# Designing a nanobody against a bacterial transcriptional repressor

The target was a bacterial transcriptional repressor. Its site combined a largely helical surface with neighboring loops, and the binder was a nanobody, numbered here sequentially rather than by an antibody scheme.

Target sequence: MERSTRQRRAIREAFLEADRPLSPQEVLELAKKRVPSLGLATVYRTLKGLVEEGFLTPVALPGEPPRYERAGRGHHHHFLCRHCGRVYELFGCDLLESALPPGFQAEGHEVTVYGRCPECYSQAG

Starting nanobody: EVQLVESGGGVVQPGGSLRLSCVASRITSDDYPMAWYRQTPGNQRDWLATIEDEKDAMYADSVKGRFTVSRDNAKNTVYLQMNSLRPEDTALYYCRDEYKGYWGQGTLVTVSS

All structures and outcomes came from computational prediction and may not describe real binding. Each variant was compared with the reference, the best design up to that point. Substituted residues always belong to the binder.

## 1. D31Y + P33R + E52D

In CDR1, D31 grazed target A41 and P33 rested on target L40 and Y44, while E52 of CDR2 also met Y44. With these substitutions, the binder likely ranked far below the reference. No reliable pose emerged, and no single change could be blamed.

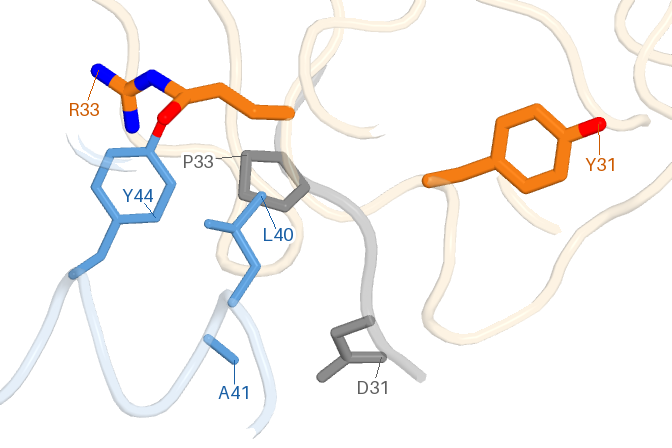
P33R and D31Y near target L40, A41 and Y44, with old side chains gray, new ones orange and target residues blue. Dashes in these pictures mark polar contacts in a single prediction; a bond that most other predictions lack is treated as absent in the text.

## 2. D31N + Y99F

D31 lay at the edge of target A41, and Y99 of CDR3 leaned on target L28 and L40. The pair seemed highly unfavorable to predicted binding. It removed a charge and a hydroxyl, but without a credible pose their effects could not be separated.

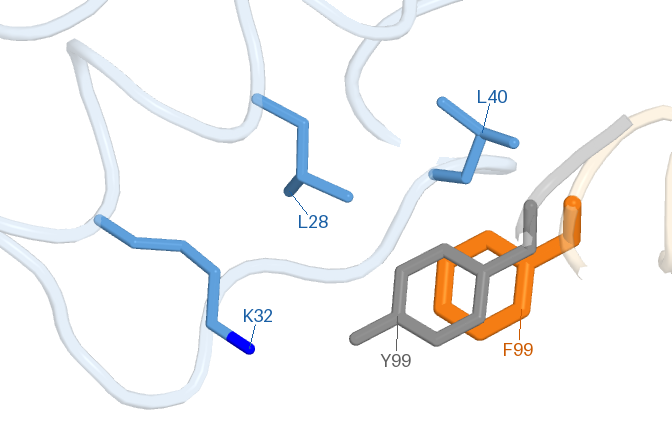
Y99F beside target L28, K32 and L40.

## 3. Y32N

Y32 of CDR1 had no stable target contact. Should it become asparagine, the model indicated, recognition would deteriorate sharply. The complex could not be placed with confidence. Contacts did not explain this, though the ring may have supported the loop's shape.

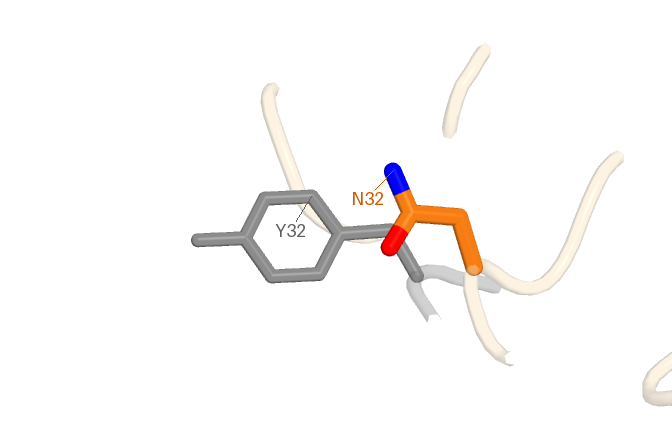
Y32N, with no target residue near enough to draw.

## 4. Y99V

Y99 spanned target L28 and L40. As a result of Y99V, predicted affinity increased greatly, and the variant became the reference. Valine touched only L40, and framework Q44 lost contact with target R82. A smaller side chain may have let CDR3 settle more comfortably against the target.

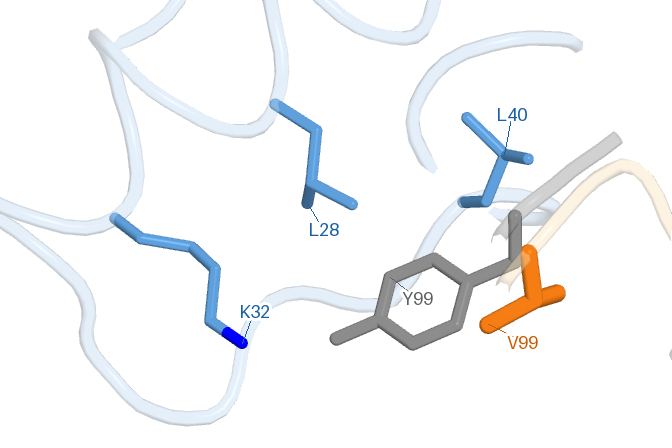
Y99V beside target L28, K32 and L40.

## 5. E52L + D56E

In CDR2, E52 lay against target Y44 and D56 formed a salt bridge with target K48. This variant's predicted affinity increased, and both substitutions were carried forward. L52 offered Y44 a nonpolar partner, while the longer E56 reached R45 as well as K48. Either could have helped. Binder Q44 also regained target R82.

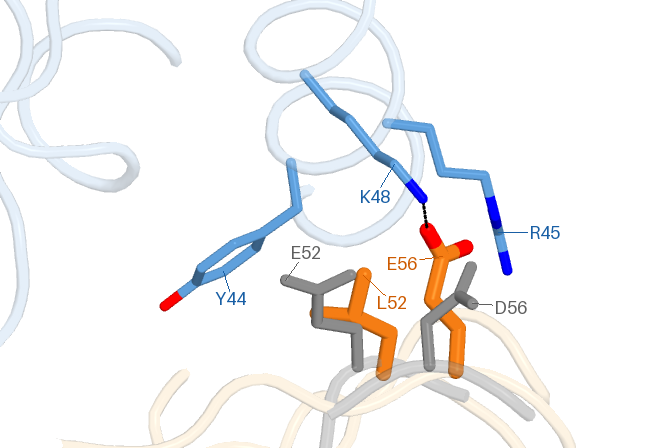
E52L and D56E with target Y44, R45 and K48.

## 6. D31N

In this reference, D31 touched target A41 and formed a salt bridge with target R45. The D31N form was predicted to grip the target much less tightly. Asparagine kept A41 but made only a hydrogen bond to R45. Binder E98 lost a hydrogen bond to target Q25, and V99 left target L40. Because the two side chains are similar in size, the missing charge was the likely cause.

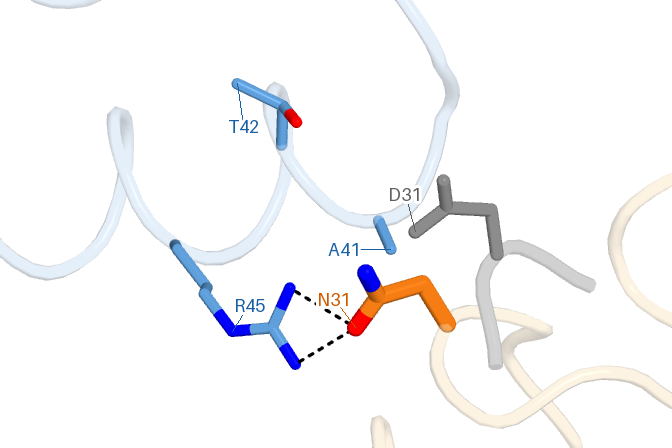
D31N with target A41, T42 and R45.

## 7. P33V + E54D + K100Y

P33 nestled against target L40, A41 and Y44, whereas E54 in CDR2 and K100 in CDR3 had no lasting contacts. With all three substitutions, the binder likely ranked above the reference, which it replaced. V33 kept proline's partners, D54 gained a salt bridge to target R45, and Y100 stayed clear of the target. E56 gave up R45, and E98 lost its backbone hydrogen bond to target Q25. The new bridge or a better fit at 33 might have helped, but neither was isolated.

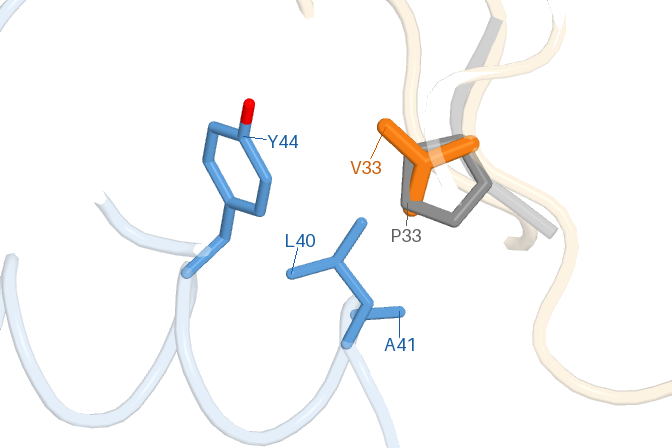
P33V against target L40, A41 and Y44.

## 8. L52P + D54I

L52 touched target Y44, and D54 paired with target R45. The substitutions seemed inconsequential for predicted binding and were not kept. Proline still met Y44, while isoleucine made no stable contact. D31 now brushed target L40, and E98 recovered its backbone bond to Q25. The bridge from 54 appeared dispensable in this combination.

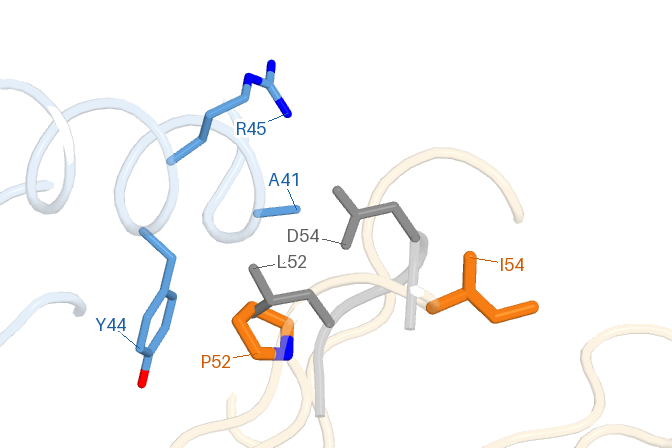
L52P and D54I near target A41, Y44 and R45.

## 9. V99N

V99 rested on target L40. Should it become asparagine, recognition was expected to continue essentially unaltered, so the reference stood. N99 still touched L40, and E98 regained its backbone bond to target Q25. Modest size apparently mattered more here than hydrophobicity.

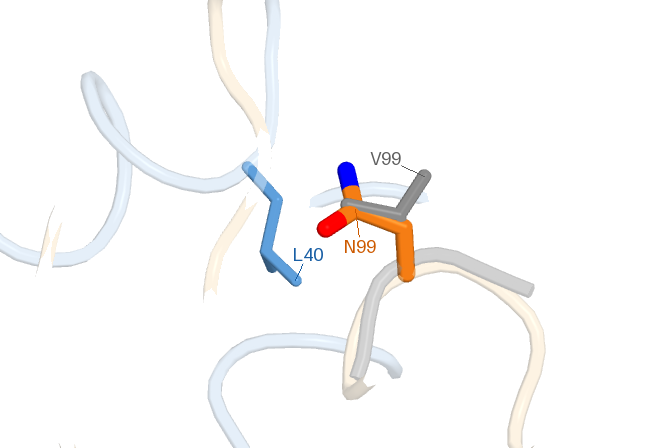
V99N beside target L40.

## 10. E56D + V99S + Y100K

E56 packed and paired with target K48, V99 met target L40, and Y100 had no steady partner. After these substitutions, predicted affinity held, and the reference was retained. D56 preserved the salt bridge, S99 only skimmed L40, and K100 stayed uninvolved. Either acidic side chain seemed adequate for K48.

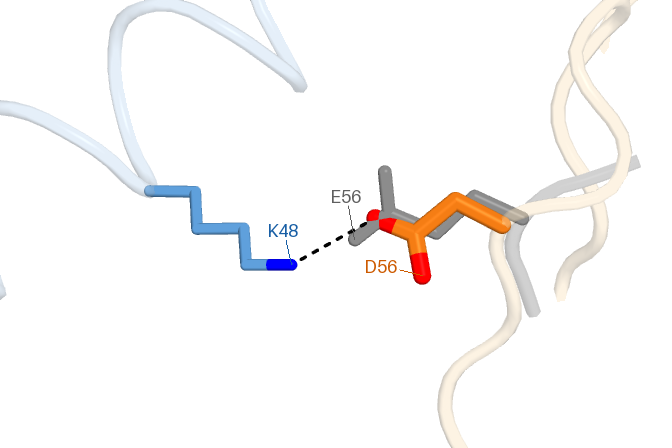
E56D beside target K48.

## 11. L52F + D53G

L52 lay on target Y44, and its CDR2 neighbor D53 formed a salt bridge with target R45. The variant's predicted affinity decreased. F52 kept Y44, but glycine lost the bridge and binder T50 came away from Y44. The lost charge, the larger ring or a looser backbone could have been responsible.

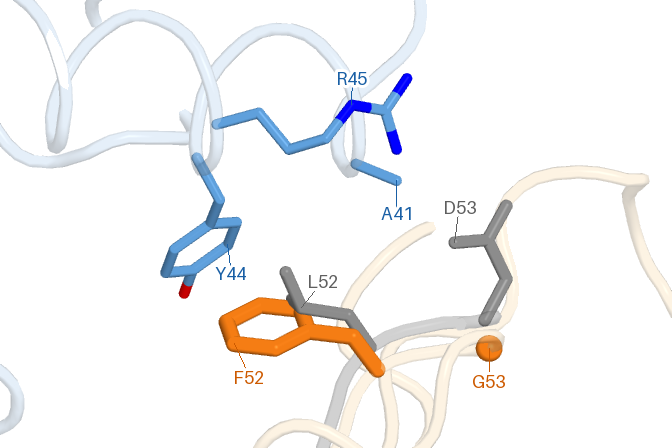
L52F and D53G near target A41, Y44 and R45.

## 12. D31E + L52T

D31 now touched target G39 and A41 and hydrogen-bonded to the backbone of L40, while L52 met target Y44. The substituted form was predicted to grip about as tightly and was not adopted. E31 kept G39 and A41, hydrogen-bonded to T42 and the backbones of A41 and T42, and paired with R45. T52 kept Y44. The added bonds brought no net gain, but an acid of either length seemed to suit this helix start, where backbone NH groups are typically exposed.

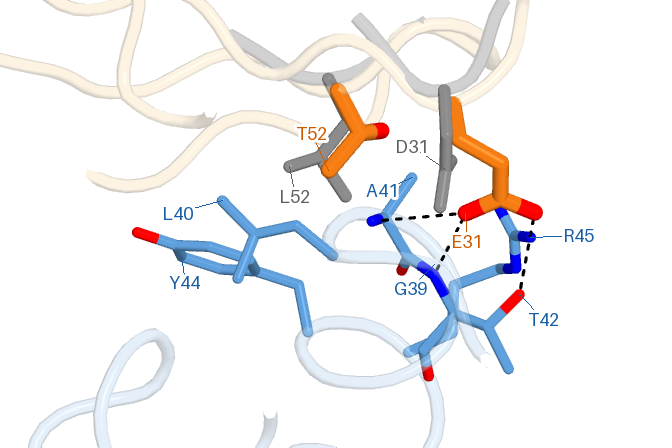
D31E and L52T with target G39, L40, A41, T42, Y44 and R45.

## 13. V33W

V33 sat among target L40, A41 and Y44. With V33W, the binder likely ranked far below the reference. No dependable pose was found, suggesting that a space suited to proline or valine could not hold an indole ring.

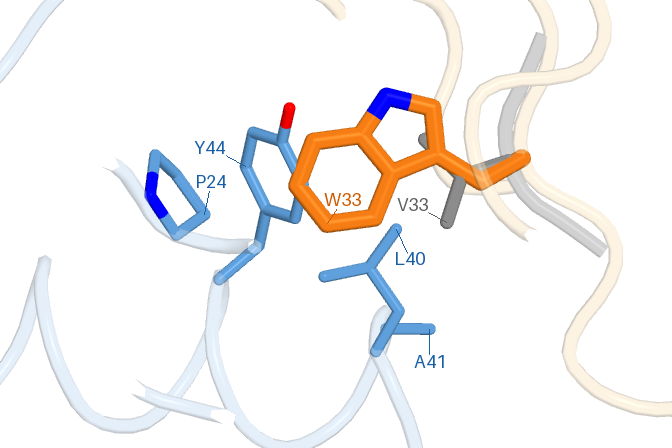
V33W laid onto the earlier design's pose, with target P24, L40, A41 and Y44.

## 14. T50I + D53Y + E98F

T50 of CDR2 touched target Y44, D53 paired with target R45, and E98 of CDR3 hydrogen-bonded to target Q25. Together the substitutions seemed strongly unfavorable to predicted binding. I50 kept Y44, but Y53 found no stable partner, F98 met target P65 instead of Q25, and V99 left L40. New nonpolar packing apparently could not replace two polar links.

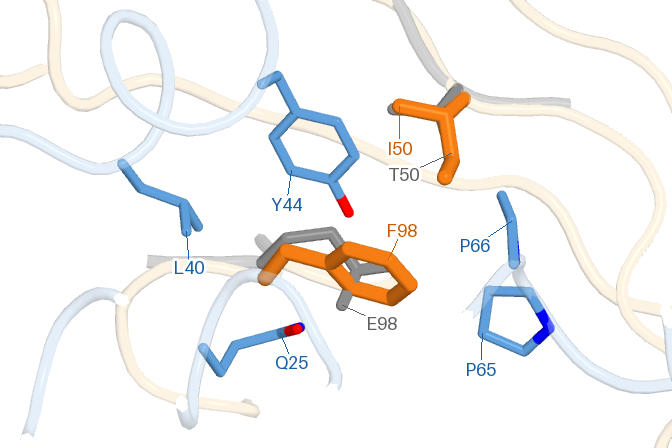
E98F and T50I with target Q25, L40, Y44, P65 and P66.

## 15. D31F + L52V + E98T

D31 engaged target G39, L40 and A41, L52 met target Y44, and E98 bonded to target Q25. Should all three be replaced, recognition was expected to deteriorate severely. F31 had no steady contact, V52 touched A41 and Y44, and T98 only grazed Q25, L40 and Y44. D54 also lost target R45. Removing the acid at 31 was a plausible cause, given D31N, although E98T may have contributed.

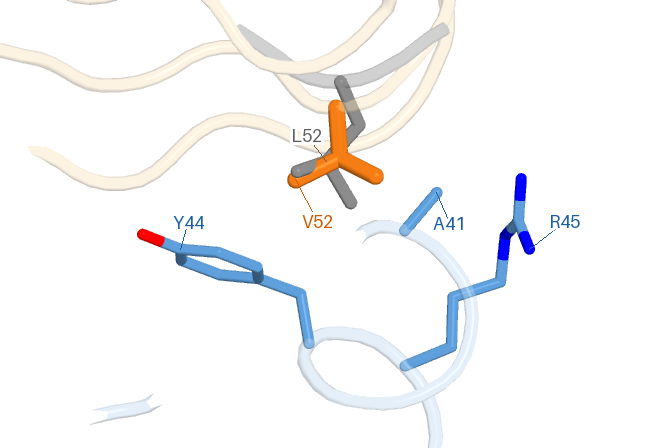
L52V beside target A41, Y44 and R45.

## 16. L52F + D53N

L52 rested on target Y44, and D53 paired with target R45. As a result of these substitutions, predicted affinity fell steeply. F52 kept Y44 and E98 regained its backbone bond to Q25, but neither N53 nor D54 held R45. Every replacement of D53 had accompanied a decline, which implicated its charge, though none was tested alone and two included L52F.

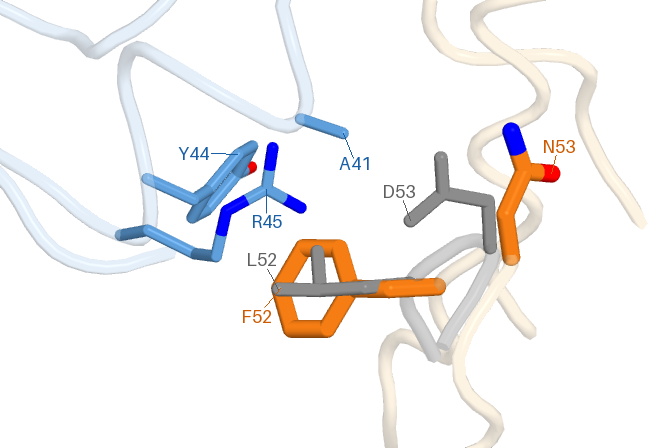
L52F and D53N near target A41, Y44 and R45.

## 17. D30S

D30 of CDR1 had no lasting target contact. The D30S variant's predicted affinity was maintained, and the reference stayed. Serine made no stable contact either, so this charge, unlike its neighbor's at 31, appeared unnecessary.

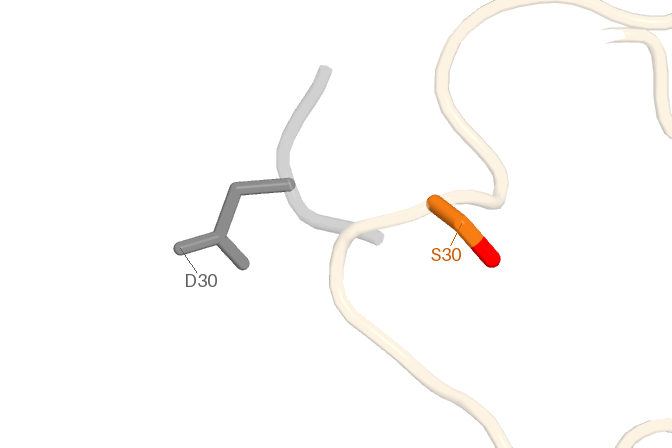
D30S, with the old binder laid onto the new pose and no target residue near enough to draw.

## The final design

The best design was variant 7, carrying P33V + E52L + E54D + D56E + Y99V + K100Y. It was predicted to bind far better than the start, with a confidently modelled interface.

Final sequence: EVQLVESGGGVVQPGGSLRLSCVASRITSDDYVMAWYRQTPGNQRDWLATILDDKEAMYADSVKGRFTVSRDNAKNTVYLQMNSLRPEDTALYYCRDEVYGYWGQGTLVTVSS

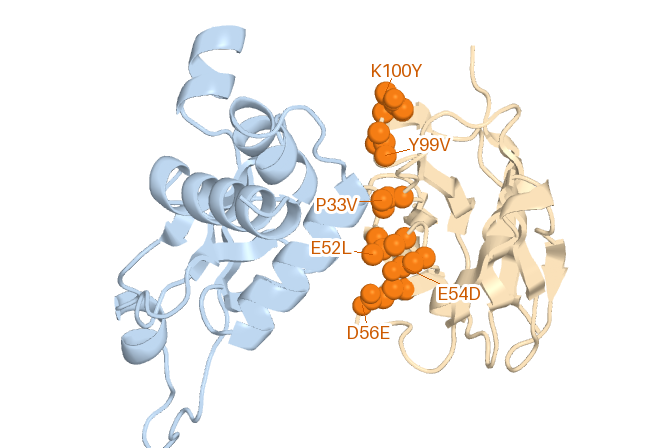
The final complex, with the target pale blue, the binder pale orange and side chains differing from the start as orange spheres.

## What the target wanted from a binder

The predictions favored acidic residues facing the helix that carries target R45 and K48. The evidence was clearest at binder position 31, where aspartate or glutamate served and asparagine did not. D53 appeared important for R45, and either acid at 56 paired with K48. The bridge from D54 seemed optional.

Around target L40, A41 and Y44, the predictions favored compact side chains: valine or proline at 33, leucine, proline or threonine at 52, and valine, asparagine or serine at 99. Binder T50 and M58 also packed on Y44, and E98 hydrogen-bonded to target Q25. Framework D46 and W47, never varied, lay along the target loop from G63 to P66, and Q44 touched R82. Positions 30 and 100 appeared permissive.

The predictions argued against bulky rings at 33 or 99, neutralizing 31 or 53, and exchanging Y32 for asparagine despite its lack of target contacts. Replacing E98 also looked risky, although it was tested only in combination.